Side-chain replacements in a minibinder against the toxin RelE

The target was the addiction module toxin RelE from Atopobiaceae.

Target sequence: MAYDVTYTEPAELDKERIVAYLVLEKQSRQAAERFLADVDHVVENLANMPKTYSAVTDGRAAEAGYRKAGFSSYVALYRVLDKTVEIDRIFHAKQDYARLL

Starting binder sequence: NDDEGLTEEEKRARARRVARALLRLVRRQFAAEGLPFNSDPDEIEEEFVDYLGGPNHAFKTEKIVARPREAAQ

Predicted starting complex, target first:
């Protein structure tokens, strides 16, 4: 049974800002296209196998039941709810890594 | 690499995906500033698709995507 995958407003904004950064600042249409294709692949995996990516193991995010899906240089932070996967944030892994340490 | 082996329809679909994300961000920024978005969204999407599929240049996205710096900050 496939789960419904939804984005919070912050996650939608995260996604849109990454696309804009890649197109406008890095001037790489192809990187933006790849990013969106990778996101689509993650969403497909989450719809079919919501627990296939690792659970967050420490901190408040672990207590809230977050999981993280790494793809390329990015991470999608999400939770598995009743028949729904909710993507709460999408960020660059290096930024997240620096903040978590 | 990502474009290698793709049909023209596949290339356009990828470009349209990017164009839609840019358009959503622009519309969010207009709304956040209390500005009306008076353009036809479908027409603007097609302009983005054409820009993304054409020669790489700083085309008139300045008028749509080159938003006020204070709004982007």
């Amino acid at each position: 049974m496939a789960y419904d995958v939804t984005y919070t407003e912050p996650a939608e904004l995260d996604k849109e800002r990454i696309v804009a950064y890649l197109v406008l600042e890095k001037q790489s249409r192809q990187a933006a296209e790849r990013f969106l294709a990778d996101v689509d692949h993650v969403v497909e995996n989450l719809a079919n196998m919501p627990k296939t990516y690792s659970a967050v193991t420490d901190g408040r995010a672990a207590e809230a039941g977050y999981r993280k899906a790494g793809f390329s240089s990015y991470v999608a932070l999400y939770r598995v709810l009743d028949k729904t996967v909710e993507i709460d944030r999408i960020f660059h892994a290096k930024q997240d890594y620096a903040r978590l340490l | 690499n990502d474009d290698e082996g793709l049909t023209e329809e596949e290339k356009r679909a990828r470009a349209r995906r990017v164009a839609r994300a840019l358009l959503r961000l622009v519309r969010r920024q207009f709304a956040a500033e209390g500005l009306p978005f008076n353009s036809d969204p479908d027409e603007i999407e097609e302009e983005f698709v054409d820009y993304l599929g054409g020669p790489n240049h700083a085309f008139k996205t300045e008028k749509i995507v080159a938003r006020p710096r204070e709004a982007a900050q």

All structures and outcomes described here were predicted by computation, and none was measured in an experiment.

The first design carried Arg17→Tyr in helix 1 of the binder, where the arginine lay against target Leu36 and formed a salt bridge with target Asp40. The variant was predicted to lose much of its affinity relative to the starting binder, which remained the reference. It could not be placed reliably on the target. Tyrosine has no positive charge to offer Asp40, and its rigid ring may also have fitted poorly.

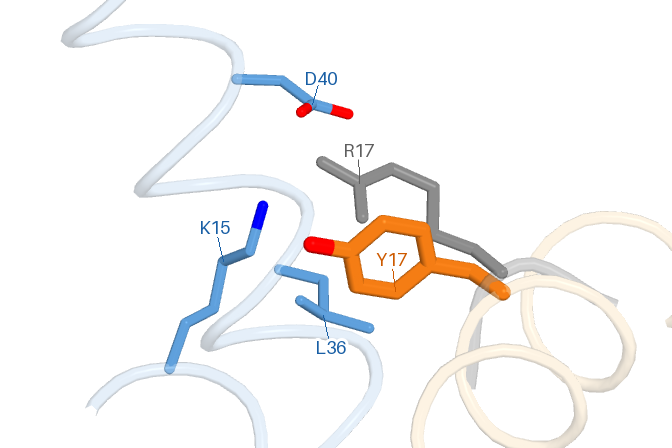
Arg17→Tyr overlaid on the reference pose, with the old side chain in gray, the new one in orange, and target Lys15, Leu36 and Asp40 in blue. The close-ups each come from a single predicted structure, whose polar contacts are dashed; the text counts only contacts that most of the models share.

One turn along the helix, Ala21→Val enlarged a side chain that touched target Val19. After this replacement, the predicted affinity was higher, and the design became the reference. Valine kept the Val19 contact and also reached target Glu16 and Leu36, so its branched side chain probably filled space that alanine had left empty. Elsewhere, binder Asp2 met target Gln30, while binder Arg28 stopped packing against target Glu16.

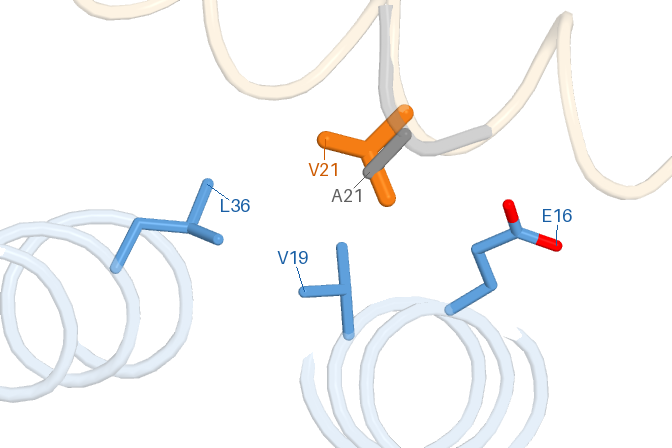
Ala21→Val with target Glu16, Val19 and Leu36.

Arg17→Tyr was then made in the Val21 background, where the arginine still engaged target Leu36 and Asp40. The computed effect on binding was strongly unfavorable, and Arg17 stayed. Again no dependable bound structure emerged, which suggested that better packing nearby could not make up for the arginine.

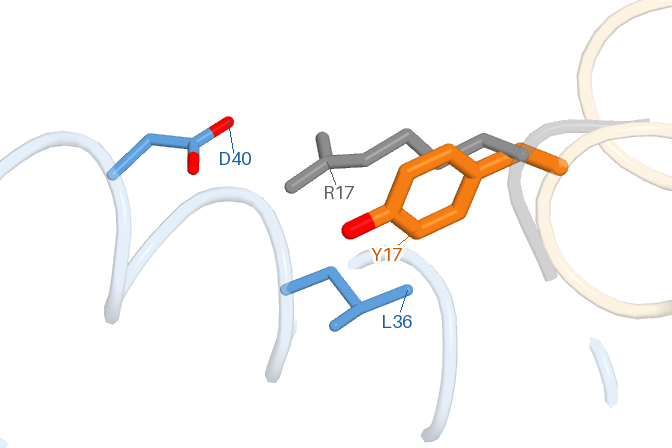
Arg17→Tyr overlaid on the reference pose, with target Leu36 and Asp40.

The next design combined Arg28→Tyr + Tyr51→Thr. Arg28, in helix 1, formed salt bridges with target Glu9 and Glu16, whereas Tyr51, in helix 2, only grazed target Val23. For this pair, the predicted binding verdict was about neutral, and neither replacement was kept. Tyr28 rested against target Leu13, and Thr51 made no lasting contact. New hydrophobic packing may have offset the lost salt bridges, although the effects of the two replacements could not be separated.

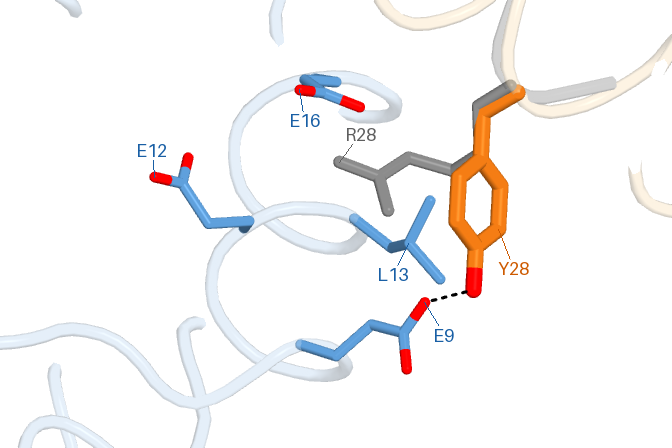
Arg28→Tyr with target Glu9, Glu12, Leu13 and Glu16.

Leu25→Lys changed a helix 1 residue that lay against target Glu16 and Arg17. Carrying it, the binder formed a modelled interaction far weaker than that of the reference, so leucine was retained. The variant had no well-defined position on the target. Although both target neighbors are charged, leucine probably covered their nonpolar stems, where burying a lysine charge would be costly.

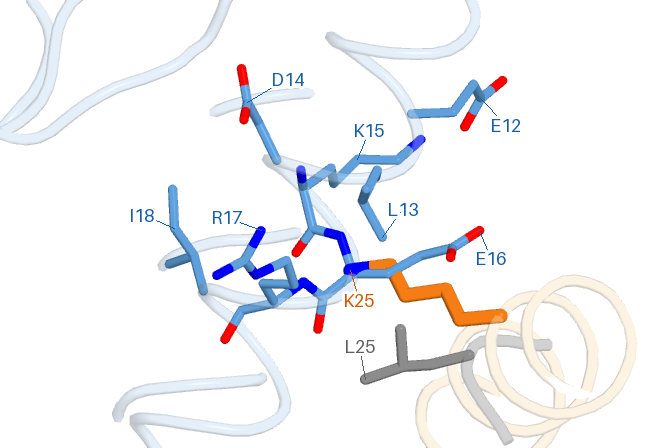
Leu25→Lys overlaid on the reference pose, with target residues Glu12 through Ile18.

Arg14→Lys exchanged one basic residue for another in helix 1, where the arginine leaned on target Glu33. With lysine, the binder was predicted to hold the target more firmly, and this design became the reference. Lys14 preserved the packing and added a salt bridge to Glu33, while binder Ala15 gained a backbone hydrogen bond to the same glutamate. The shorter side chain apparently placed its charge at a more suitable distance.

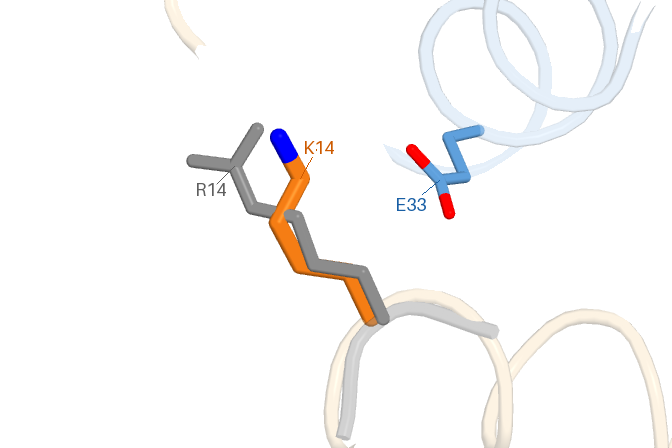
Arg14→Lys with target Glu33.

Leu25→Lys was next made alongside Lys14, in a reference whose Leu25 touched target Glu16. The variant lost a great deal of predicted affinity and was set aside. Its placement was once more uncertain, consistent with a need for nonpolar packing at position 25 even beside an acidic target residue.

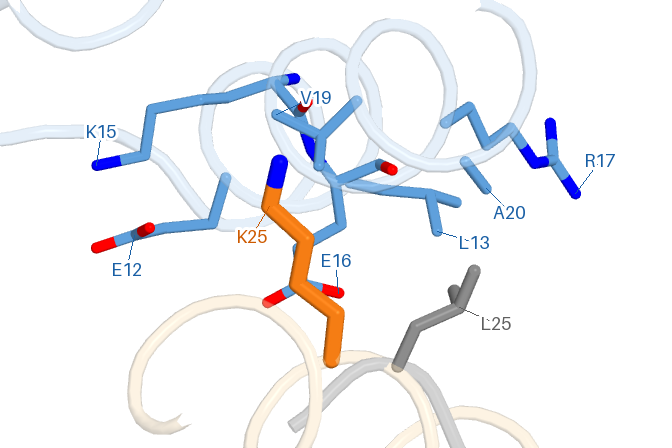
Leu25→Lys overlaid on the reference pose, with target Glu12, Leu13, Lys15, Glu16, Arg17, Val19 and Ala20.

In helix 2, Leu52→Ser replaced a residue that nestled against target Val23 and Arg29 and shared a backbone hydrogen bond with the latter. After the replacement, the computed affinity was lower, and the reference stood. Serine made no persistent contact, and the binder shifted on the target. Binder Ala15 and Leu22 now reached target Arg29 and Val23, respectively, but binder Asp3 lost its salt bridge to Arg29. The leucine therefore seemed to help fix the orientation of the whole binder.

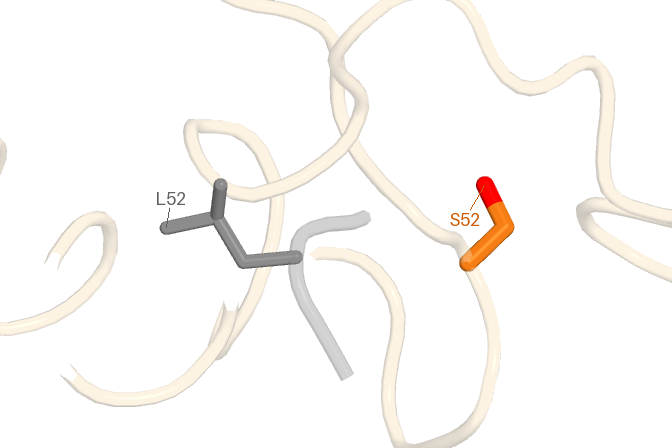
Leu52→Ser, with the reference binder overlaid on the pose of the variant.

Val21→Trp changed the binder residue seated among target Glu16, Val19 and Leu36. Its predicted effect was strongly unfavorable, and valine was kept. No trustworthy complex was obtained. Taken with the alanine and valine designs, this suggested a space large enough for a small branched side chain but too tight for an indole ring.

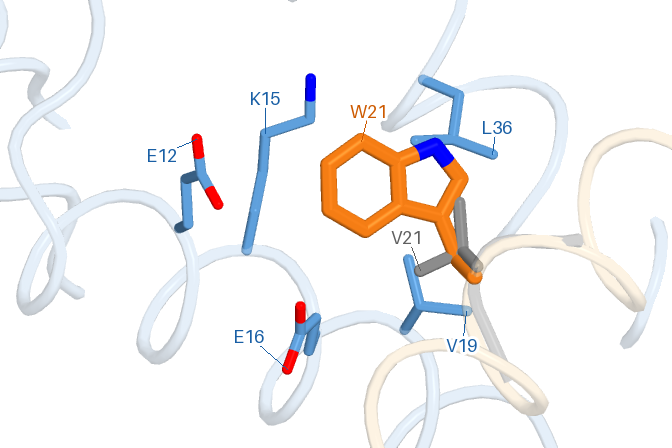
Val21→Trp with target Glu12, Lys15, Glu16, Val19 and Leu36.

Lys14→Gln altered the binder residue that both touched target Glu33 and paired with its charge. Here the computed binding verdict was highly unfavorable, leaving the reference unchanged. Glutamine still lay against Glu33 but could not form a salt bridge. Because the packing survived, the charge pair was probably the main contribution of Lys14.

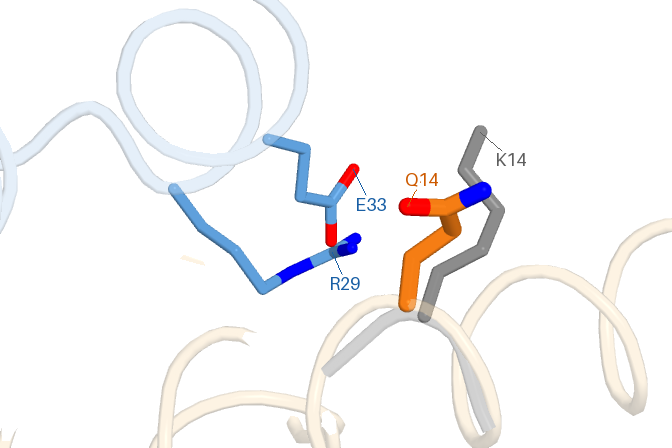
Lys14→Gln with target Arg29 and Glu33.

Another design joined Asn1→Asp + Leu22→Met. Asn1, in the binder's N-terminal loop, brushed target Gln30, and Leu22, in helix 1, sat against target Val19 and Ala20. Carrying both, the binder was expected to interact more weakly than the reference, and neither was adopted. Asp1 hydrogen-bonded to Gln30, while Met22 contacted target Val23 and Leu24 in place of the leucine's partners. Leaving Val19 and Ala20 may have cost more than the hydrogen bond returned, but neither replacement was examined alone.

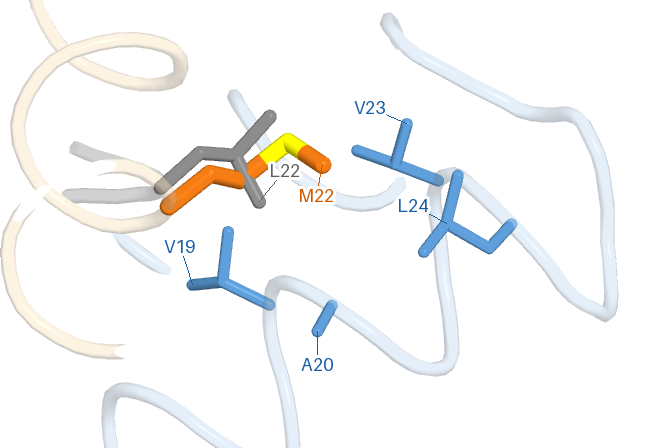
Leu22→Met with target Val19, Ala20, Val23 and Leu24.

Ala15→Glu lengthened the helix 1 residue that shared a backbone hydrogen bond with target Glu33. With glutamate, the modelled binder held the target less firmly, so alanine remained. Glu15 lay against target Arg29 without forming a salt bridge, the hydrogen bond disappeared, and binder Leu52 lost contact with target Val23. Binder Leu22 and Arg28 gained some packing, but an added negative charge near Glu33 may have unsettled this end of the interface.

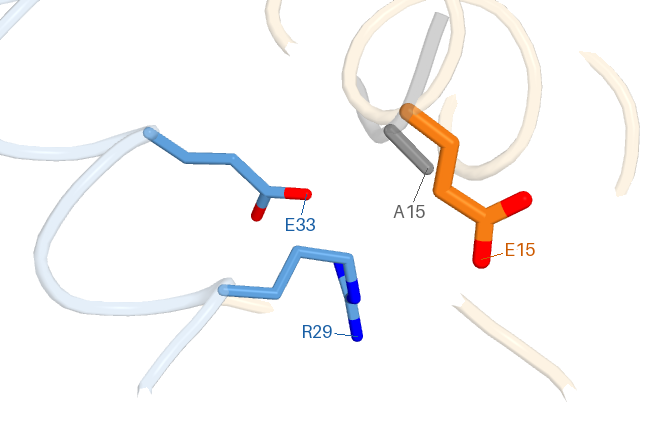
Ala15→Glu with target Arg29 and Glu33.

Gly53→Leu added a side chain at a helix 2 position that had no stable contact with the target. The variant gained substantially in predicted affinity and became the reference. Leu53 settled against target Arg29, already a partner of binder Leu52, and binder Leu22 extended its contacts to target Val23. Leucine probably covered more of the arginine's long hydrocarbon stem, and replacing a flexible glycine may also have steadied the helix.

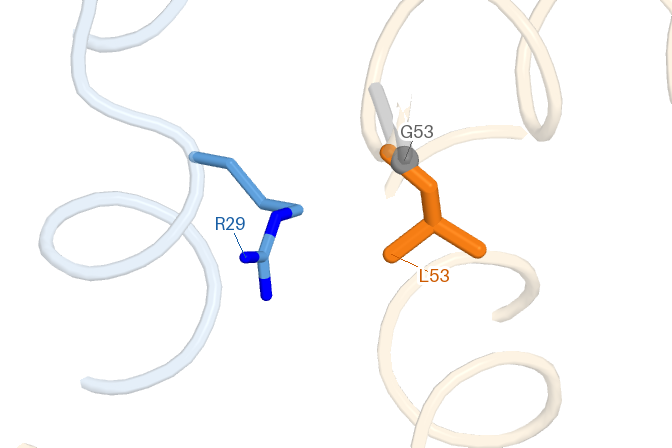
Gly53→Leu with target Arg29.

Phe48→Leu + Thr61→Tyr changed residues in helices 2 and 3, respectively, neither of which consistently touched the target. After these replacements, the computed affinity was higher, and both passed into the reference. Leu48 remained out of contact, whereas Tyr61 reached target Leu24, which binder Val65 ceased to touch. The aromatic ring may have covered that leucine more effectively, although an indirect contribution from Leu48 could not be excluded.

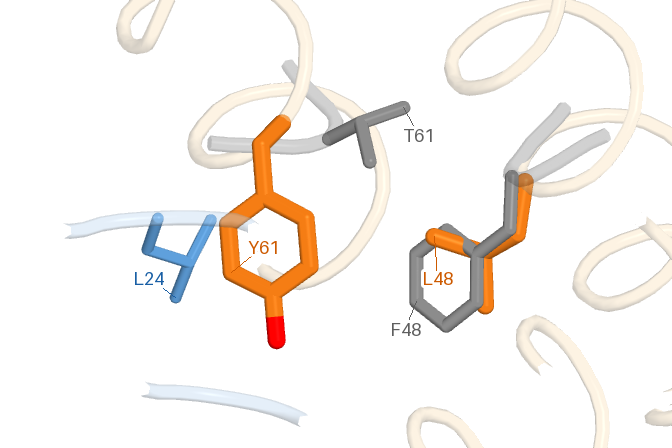
Phe48→Leu + Thr61→Tyr with target Leu24.

The following design carried Leu22→Phe + Leu53→Trp. Binder Leu22 lay across target Val19, Ala20 and Val23, and binder Leu53 against target Arg29. The predicted effect of the pair was strongly unfavorable, and both leucines were retained. Phe22 kept Ala20 but traded Val19 and Val23 for target Leu24, while Trp53 still touched Arg29. Among other rearrangements, binder Asp3 lost its salt bridge to Arg29 and binder Asp2 left target Gln30. One or both rings were probably too bulky to preserve the surrounding fit.

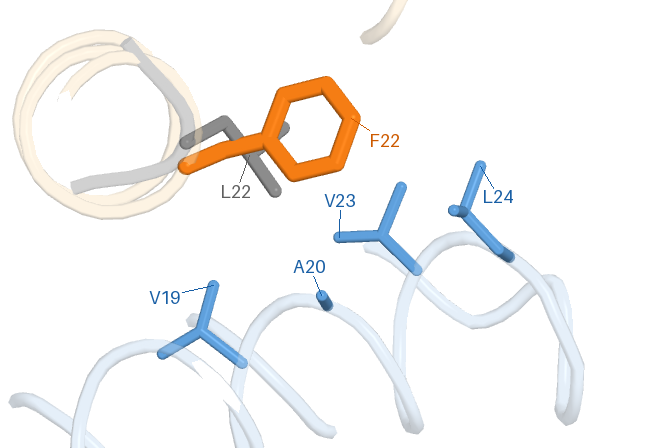
Leu22→Phe with target Val19, Ala20, Val23 and Leu24.

Lys14→His placed an imidazole ring where the binder's lysine packed and formed a salt bridge with target Glu33. For this replacement, the modelled binding verdict was unfavorable, and lysine stayed. Histidine kept only the packing, and binder Asn1 and Asp2 lost their contacts around target Gln30 and Arg34. Being shorter and mostly uncharged at neutral pH, histidine presumably shared glutamine's inability to complement Glu33.

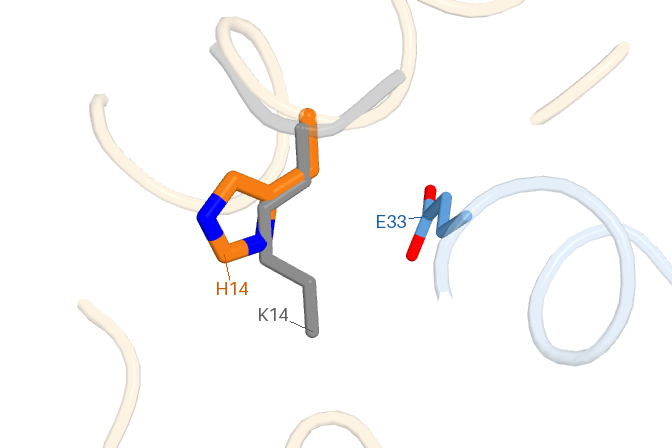
Lys14→His with target Glu33.

Val18→Tyr + Asn56→Gln involved a helix 1 valine that fitted against target Ala32 and Glu33 and a loop asparagine that only skimmed target Val23 and Gln27. Carrying the pair, the binder formed a predicted interaction far weaker than that of the reference, and neither replacement was kept. The bound arrangement was too uncertain to assign contacts. Crowding by tyrosine at a close approach between helices was a plausible cause, though Gln56 may have contributed.

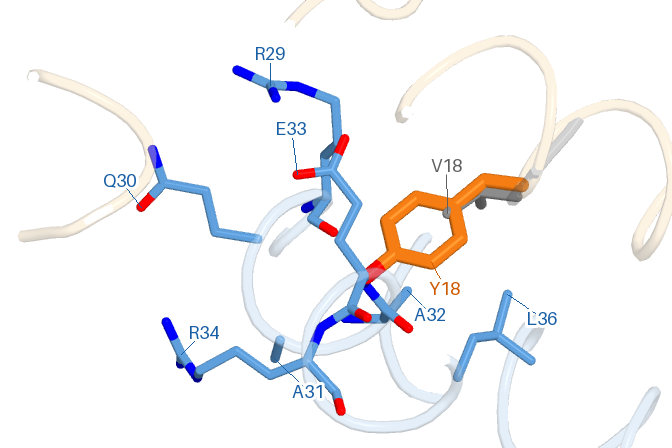
Val18→Tyr overlaid on the reference pose, with target residues Arg29 through Arg34 and Leu36.

The best design of the series carried Arg14→Lys + Ala21→Val + Phe48→Leu + Gly53→Leu + Thr61→Tyr. It ranked far above the starting binder in predicted binding, and its interface was modelled with confidence.

Final binder sequence: NDDEGLTEEEKRAKARRVARVLLRLVRRQFAAEGLPFNSDPDEIEEELVDYLLGPNHAFKYEKIVARPREAAQ

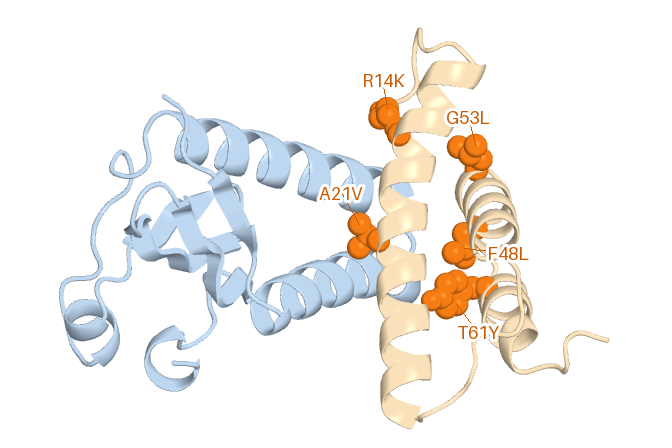
The whole final complex, with the target in pale blue, the binder in pale orange, and side chains that differ from the start as orange spheres.

Against this target, the predictions favored a binder whose helix 1 presented a closely fitted nonpolar center: Val18 against target Ala32 and Glu33, Val21 among target Glu16, Val19 and Leu36, Leu22 across target Val19, Ala20 and Val23, and Leu25 against target Glu16. Around that center they favored positive charges able to reach the target's acidic residues, especially Lys14 for Glu33 and Arg17 for Asp40. Binder Arg24 and Arg28 also paired with target glutamates, although tyrosine at position 28 was tolerated in a double replacement.

Beyond helix 1, the predictions favored leucines at binder positions 52 and 53 against target Arg29 and, in company with Leu48, a tyrosine at position 61 against target Leu24. They disfavored uncharged replacements at binder positions 14 and 17, glutamate at 15, lysine at 25, serine at 52 and tryptophan at 21. Aromatic rings at 18, 22 and 53, and methionine at 22, also appeared best avoided, though that evidence came only from paired replacements.